Scientist: A tyrosine on a strand, beside a helix of mixed hydrophobic and acidic residues, marks this site on bacterial sirohydrochlorin cobaltochelatase. The binder is an antibody Fv.

The target sequence is: MKAVILLGHGSRVPGAGKDMGNVAQILKEKYTLDMVKTCHMSRLGPHFPETLAACVSEGANEVIVIPYFLNMGLHIRLDIPEMMQAEAEKYPDIKIIYGKHLGYDDSFADIIKKELTNLLN

The starting design is: VH: EVQLVQSGAEVKKPGSSVKVSCKASGGDFDQHAISWVRQAPGQGLEWMGGIYPIVEFANYAQKFQGRVTITADESTSTAYMELSSLRSEDTAVYYCARSEIFSTLLDSWGQGTLVTVSS VL: NFMLTQPHSVSESPGKTVTISCTRSSGSITDTYVYWYQQRPGSAPTTVIYRNDKRASGVPDRFSGSIDSSSNSASLTISGLKTEDEADYYCQSKDRSHRAIVFGGGTKLTVL

Here is the predicted structure of the unmutated complex.
């Protein structure tokens, strides 16, 4: 079974991860993915260690991790692979694939245009 | 079946720089880290630094901070190590080595590049 | 960074057993996995033991790895020594606080 983990930055604000959770639900339902979970680097959980453990206990043997970041600063670029390396060593039989963060995509301009349309009226 | 092929031997003068390349074949370049390890004649292995190509970010051993630059080009599956302000003590064989991104095992090694620094 | 200390050299007769130690200077040897490499003259290192005690593909059963947390060390044990086992042996682990790979000083094994 393959799992997808969306990994966000984190927030001290309860419920701040709702938007990423909505994306995860759409991925699971509309694109027929077996398992899609969300977690955070810091602050309010869930965090990567317990999220990876949950994927494994629910039968995942391959886990794809996608950083849910538009921009990755210098520290985050190294923090994520180093953190995941430490946790992956606990599960040597699980294949873990690191995806590129969201980064550039033309669709982000479309999203911004919706807000601009409202403001430019 | 991973193969790491390094650039050829170099002879350099003190105070100059050297840039060694390491081309990886086999496997997914973005799912690996590339380390640079040197070995002076009759001496042990010394880690200089490494890079995660997928995030284009390198980390360096404290001893080499400021003199070494490690980069990677995903489109050519090639990593580079540049060492500046060369001294006679930098005479060594320079290896590149690969690990899976979530492992610290150096599971494949290049053939090594002899860099000789002489006046 | 912490250091990994190995004996400079060890020697033993064919058919006997040798143990090469790898002692961590600070923090726990159990913080990260320990790896062992063999290096023959003129060649790049090759993996012997990974994840503390697992043999790499093609490595004979007479090679084994172990961890002793009470002495804060790892060990490579080679039983039934053969002349082909003459090589330099290096341990390696990760210093996560400095995000650095650390090698032991290396051990020259002589089979007399």
């Amino acid at each position: 079974m393959k799992a997808v983990i969306l990994l966000g930055h984190g927030s001290r604000v309860p419920g701040a991860g709702k938007d990423m959770g909505n994306v995860a639900q759409i991925l699971k339902e509309k694109y027929t993915l077996d398992m899609v979970k969300t977690c955070h680097m810091s602050r309010l959980g869930p965090h990567f260690p317990e999220t990876l453990a949950a994927c494994v206990s629910e039968g995942a043997n391959e886990v794809i991790v996608i950083p849910y970041f538009l921009n990755m600063g210098l520290h985050i670029r190294l923090d994520i692979p180093e953190m995941m390396q430490a946790e992956a060593e606990k599960y040597p039989d699980i294949k873990i694939i690191y995806g590129k963060h969201l980064g550039y995509d033309d669709s982000f301009a479309d999203i911004i245009k919706k807000e601009l349309t409202n403001l430019l009226n | 079946e991973v193969q790491l092929v390094q650039s050829g031997a170099e002879v350099k003068k003190p105070g100059s720089s050297v840039k060694v390349s390491c081309k990886a074949s086999g496997g997914d370049f973005d799912q690996h880290a590339i380390s640079w390890v040197r070995q002076a004649p009759g001496q042990g292995l010394e880690w200089m630094g490494g890079i995660y190509p997928i995030v284009e970010f390198a980390n360096y051993a404290q001893k080499f901070q400021g003199r070494v630059t490690i980069t990677a080009d995903e489109s050519t599956s090639t990593a580079y190590m540049e060492l500046s302000s060369l001294r006679s003590e930098d005479t060594a064989v320079y290896y590149c080595a690969r690990s899976e991104i979530f492992s610290t095992l150096l599971d494949s090694w290049g053939q090594g590049t002899l860099v000789t620094v002489s006046s | 960074n912490f250091m990994l200390t190995q004996p400079h050299s060890v020697s033993e007769s064919p058919g006997k057993t040798v143990t090469i130690s790898c002692t961590r200077s600070s923090g726990s040897i159990t913080d990260t996995y320990v790896y062992w490499y063999q290096q023959r003259p003129g060649s790049a290192p090759t993996t012997v033991i990974y994840r503390n005690d697992k043999r790499a593909s093609g490595v004979p059963d007479r090679f084994s790895g172990s961890i002793d947390s009470s002495s804060n060390s790892a060990s490579l044990t080679i039983s039934g020594l053969k002349t082909e086992d003459e090589a330099d042996y290096y341990c390696q682990s990760k210093d996560r606080s400095h995000r650095a790979i650390v090698f032991g000083g290396g051990t020259k094994l002589t089979v007399l």

Colleague: Every structure and outcome here is computed, with no experiment behind it. Numbering runs sequentially along each chain; HC and LC mark the antibody's heavy and light chains, and unlabelled residues belong to the target. That tyrosine is Y98, which the HC loops cover, while the LC faces the acids D79, E82 and E89. Each variant builds on the best design so far, the template.

Scientist: What does HC S103→H do in CDR-H3?

Colleague: Predicted binding is about the same. Both residues hydrogen-bond to Q85 through their backbone, which probably explains why the side chain matters little.

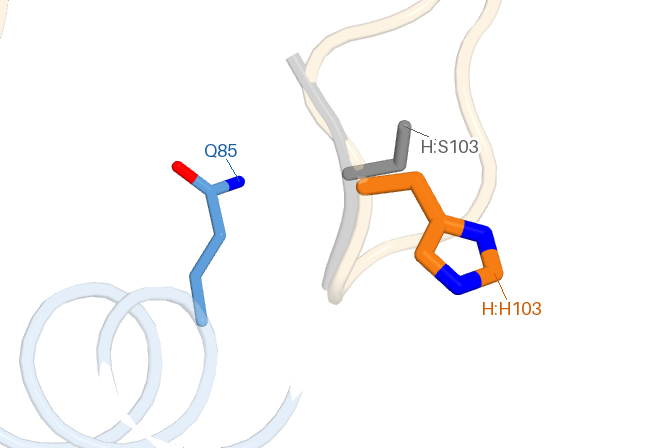
HC S103→H is shown near Q85, with the old side chain gray, the new one orange and the target blue. The close-ups each come from a single predicted structure, whose polar contacts are dashed; the discussion ignores those that don't recur across predictions.

Scientist: And HC N59→D + HC F102→L + LC R96→K?

Colleague: This variant is predicted to bind more weakly. In the template, HC N59 rests on L78, HC F102 lies among M84, Q85, A88, I96 and Y98, and LC R96 bonds to Q85 and pairs with E89. The variant has no reliable placement, so the loss cannot be traced to one edit.

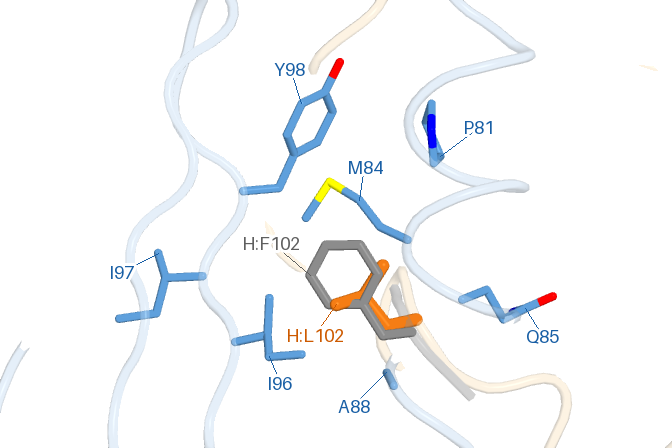
HC F102→L is shown with M84, Q85, A88, I96 and Y98.

Scientist: How about HC Y52→S + HC S103→H + LC R96→D?

Colleague: It too is expected to bind more weakly, and its binding geometry is uncertain. Serine lacks the ring that HC Y52 lays against L78, P81 and E82, and aspartate may repel E89, the salt-bridge partner of LC R96. Either could contribute.

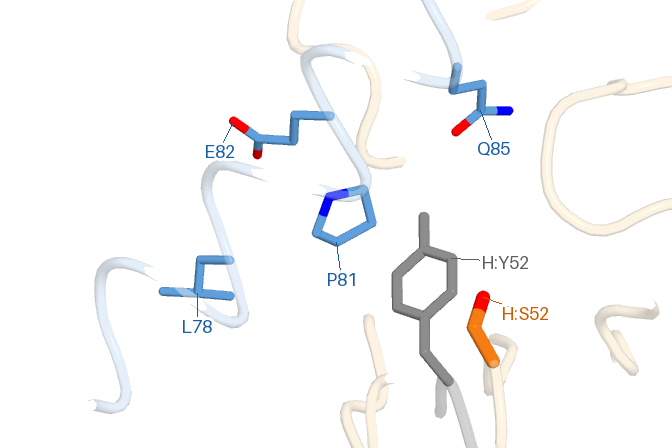
HC Y52→S appears beside L78, P81, E82 and Q85.

Scientist: What happens with HC V55→L in CDR-H2?

Colleague: It is predicted to bind far more tightly and becomes the template. Valine leans on R77 and Y98. Leucine keeps the backbone hydrogen bond to R77 and the contact with Y98, but reaches I80 and P81, so the longer side chain plausibly fills the space between helix and strand better. Nearby, HC F102 gains I80 and P81, while HC Y52 leaves L78 and E82 and hydrogen-bonds to Q85.

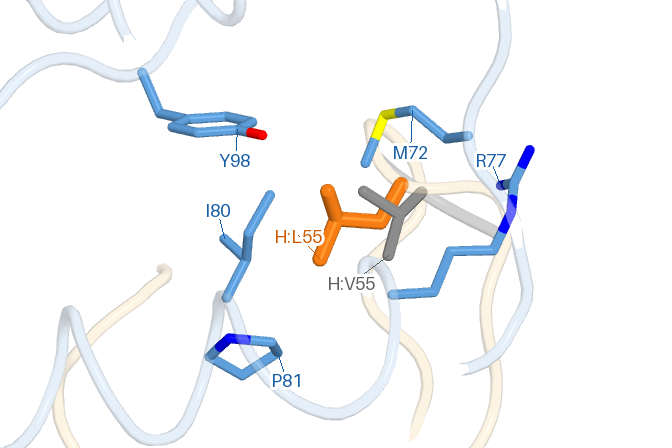
HC V55→L is shown among M72, R77, I80, P81 and Y98.

Scientist: What of HC Q31→F + HC F102→I + LC Y33→S?

Colleague: The prediction is that it binds far more weakly, with no dependable bound structure. The edits remove side chains that hydrogen-bond to the target backbone, HC Q31 at Y98 and LC Y33 at E89, along with the HC F102 ring spanning helix and strand. Their separate costs are unknown.

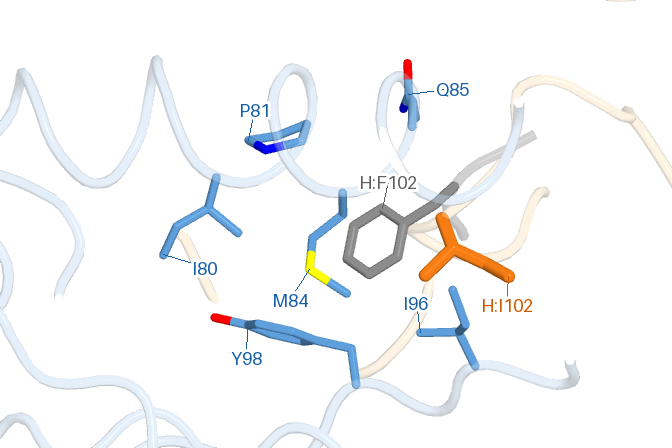
HC F102→I appears with I80, P81, M84, Q85, I96 and Y98.

Scientist: And HC D30→L + HC A33→S + HC E56→Q, across CDR-H1 and CDR-H2?

Colleague: Together they are predicted to bind more tightly, and all three enter the template. The contacts do not explain why. HC L30 only grazes K100, where aspartate forms a salt bridge; HC position 33 has no lasting target contact either way, and HC position 56 still just brushes R77. HC F102 gains I96, while it and HC L55 lose I80.

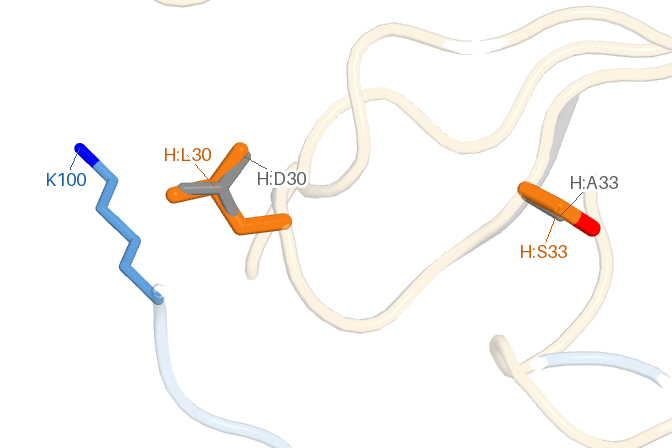
HC D30→L and HC A33→S are shown with K100.

Scientist: What does HC E100→T do in CDR-H3?

Colleague: That variant is modelled to bind far more weakly, although neither residue keeps contact with the target. HC F102 slips off P81 and Q85 toward I97, and new hydrogen bonds from HC I101 and LC R99 do not compensate. The glutamate may help hold the loop in shape.

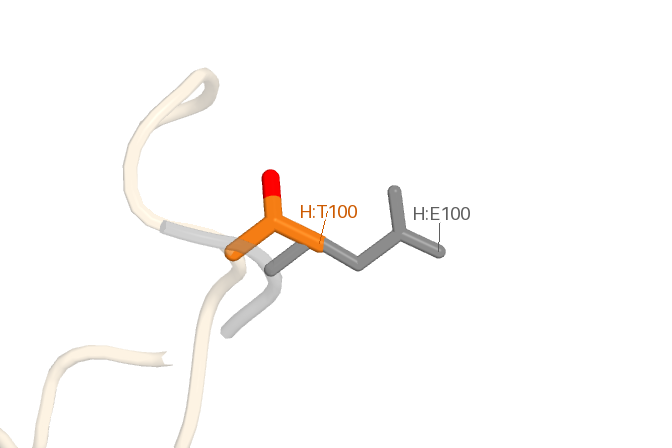
HC E100→T is shown with no target residue close enough to draw.

Scientist: How does HC F57→Y fare in CDR-H2?

Colleague: Computed binding is essentially unchanged, so the template stays. Phenylalanine touches L74, R77 and L78. Tyrosine keeps the latter two, and its hydroxyl gains no hydrogen bond to the target.

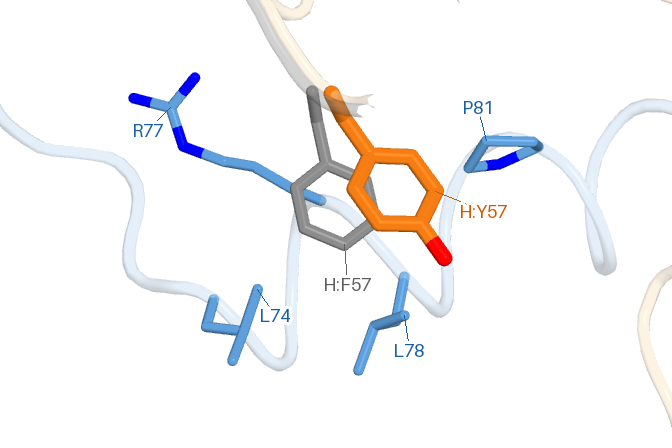
HC F57→Y appears beside L74, R77, L78 and P81.

Scientist: And HC Q31→S in CDR-H1?

Colleague: With serine, the antibody is predicted to bind more weakly. Glutamine hydrogen-bonds to the backbone of Y98, whereas serine, probably too short to reach the strand, makes no stable contact. HC F102 also loses I96.

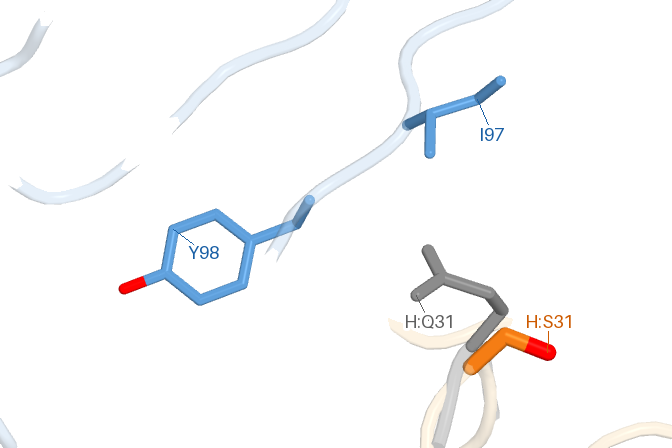
HC Q31→S is shown next to I97 and Y98.

Scientist: What about HC F57→V?

Colleague: This one is predicted to bind more tightly and is carried forward as the template. Valine holds R77 and L78 and gives up L74, so an aromatic ring seems unnecessary here. Tyrosine has the same partners without the benefit, so contacts alone cannot account for it. A compact side chain may simply sit more easily against the helix.

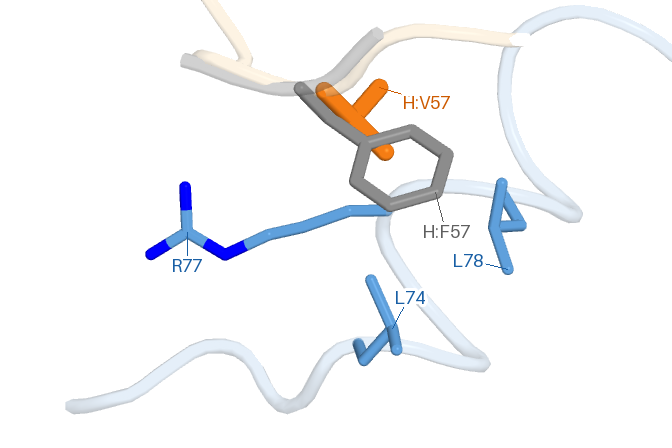
HC F57→V appears with L74, R77 and L78.

Scientist: What follows from LC R99→V in CDR-L3?

Colleague: The variant is expected to bind more weakly. Arginine lies along L78 and E82 and forms a salt bridge with D79, while valine retains only E82. Both reach and positive charge appear useful on this acidic stretch.

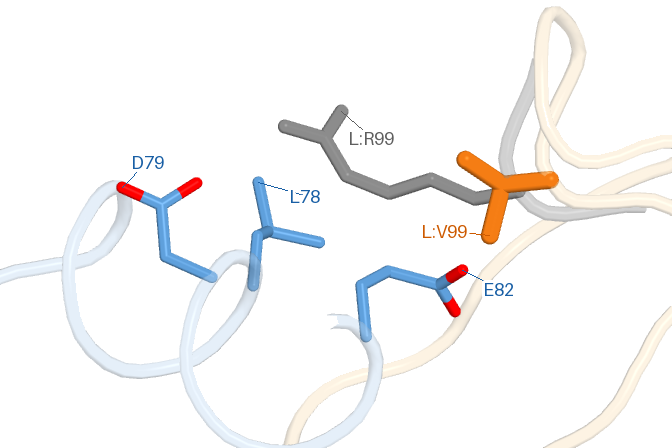
LC R99→V is shown beside L78, D79 and E82.

Scientist: And HC L30→Y + HC Y52→L + HC T104→Y?

Colleague: That combination is predicted to bind far more weakly, despite new contacts. HC Y30 settles against K100, and HC Y104 meets Q85 and hydrogen-bonds to E89, where the old residues hardly engage. However, HC L52 keeps P81 without the tyrosine's hydrogen bond to Q85, and framework residue HC E74 loses its salt bridge with K100. Those polar losses may outweigh the gains, though no edit is isolated.

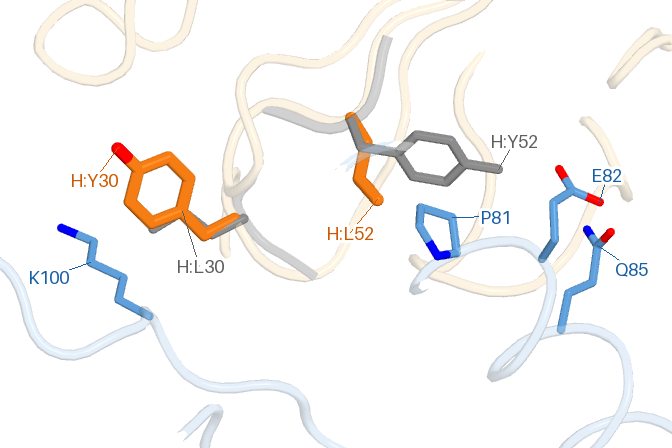
HC Y52→L and HC L30→Y appear with P81, E82, Q85 and K100.

Scientist: How does HC T104→A + LC Y33→F + LC R99→L compare?

Colleague: It binds more weakly in the prediction. HC A104 loses a faint contact with Q85. LC F33 still rests on E89 but has no hydroxyl for its backbone, and LC L99 touches P81 and E82 without pairing with D79. The salt bridge from LC K94 to E82 also goes, although LC R51 gains one with D93. Losing the D79 pairing probably contributes, as it seems to with valine.

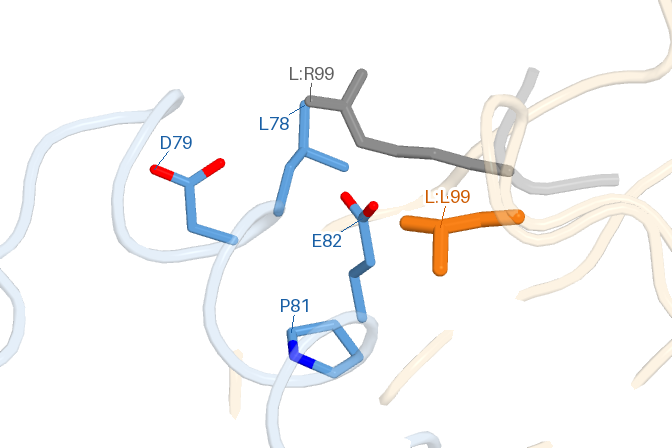
LC R99→L is shown among L78, D79, P81 and E82.

Scientist: What about HC Y52→T + HC I54→R + HC L55→Y, all in CDR-H2?

Colleague: The result is predicted to bind far more weakly and cannot be placed with confidence. In the template, HC Y52 engages P81 and Q85, HC I54 covers Y98, G99 and K100, and HC L55 nestles among M72, R77, P81 and Y98. Arginine might repel K100 and tyrosine might crowd the leucine's space, but both ideas are conjecture.

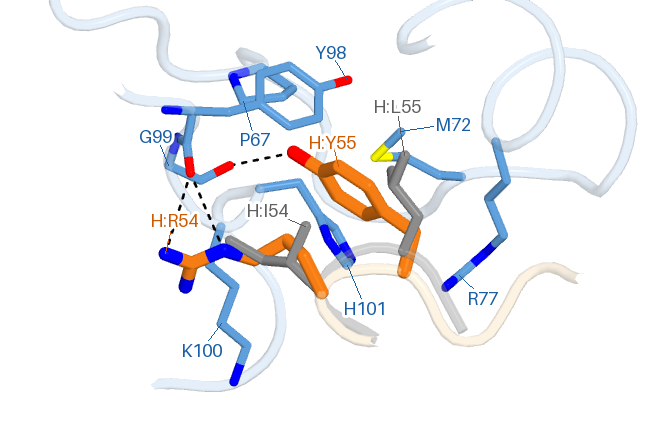
HC L55→Y and HC I54→R appear with M72, R77, Y98, G99 and K100.

Scientist: And HC L55→W + HC F102→K + LC Y33→H?

Colleague: This variant is computed to bind more weakly. HC W55 reaches I80 and M84 and bonds to the G99 backbone, but gives up the backbone bond to R77. HC K102 leaves the phenylalanine's largely hydrophobic patch for A88 and hydrogen bonds with P92, I94 and Y98. LC H33 touches E89 without bonding to it. The new interactions apparently fail to replace the old.

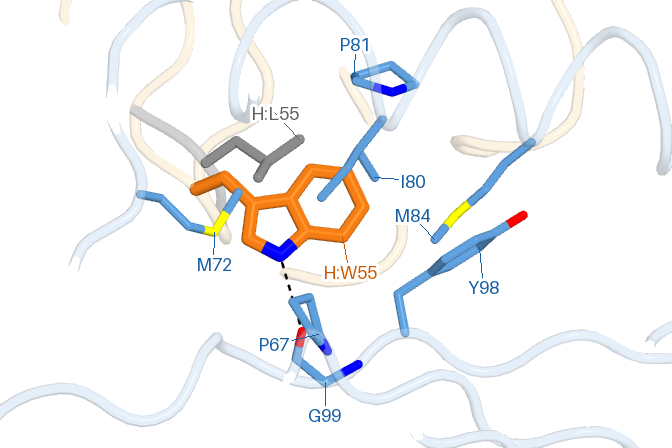
HC L55→W is shown with M72, I80, P81, M84, Y98 and G99.

Scientist: Which design comes out best overall?

Colleague: The one carrying HC D30→L + HC A33→S + HC V55→L + HC E56→Q + HC F57→V. It is predicted to bind far more tightly than the start, with a confidently modelled interface.

Its sequence is: VH: EVQLVQSGAEVKKPGSSVKVSCKASGGDFLQHSISWVRQAPGQGLEWMGGIYPILQVANYAQKFQGRVTITADESTSTAYMELSSLRSEDTAVYYCARSEIFSTLLDSWGQGTLVTVSS VL: NFMLTQPHSVSESPGKTVTISCTRSSGSITDTYVYWYQQRPGSAPTTVIYRNDKRASGVPDRFSGSIDSSSNSASLTISGLKTEDEADYYCQSKDRSHRAIVFGGGTKLTVL

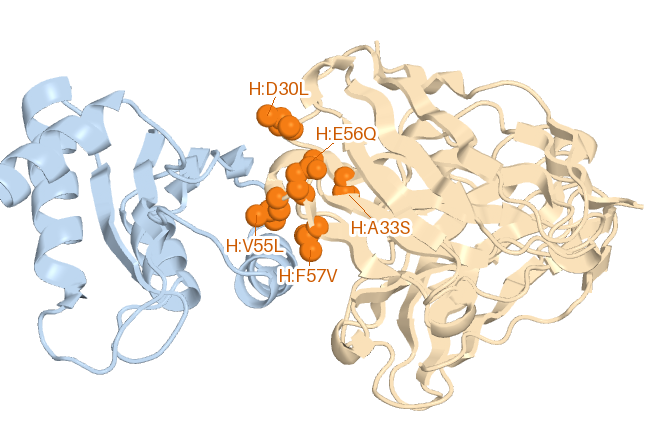
The whole complex shows the target in pale blue, the binder in pale orange and the side chains that differ from the start as orange spheres.

Scientist: So what does this target want from a binder?

Colleague: The predictions favor a hydrophobic center over Y98 and the neighboring helix. Leucine at HC 55 has the clearest support, with a compact valine at HC 57 against R77 and L78. HC I54 and HC F102 complete that center, though they change only alongside other edits.

Around it, they favor polar side chains long enough to reach their partners: HC Q31 to the Y98 backbone and LC R99 to D79. The modelled interface also pairs HC Y52 with Q85, LC K94 with E82, LC Y33 and LC R96 with E89, and HC E74 with K100.

They disfavor shortening HC Q31, replacing LC R99 with a hydrophobic residue, or trading established polar bonds for extra bulk. They also favor keeping HC E100, which appears to matter without holding on to the target at all.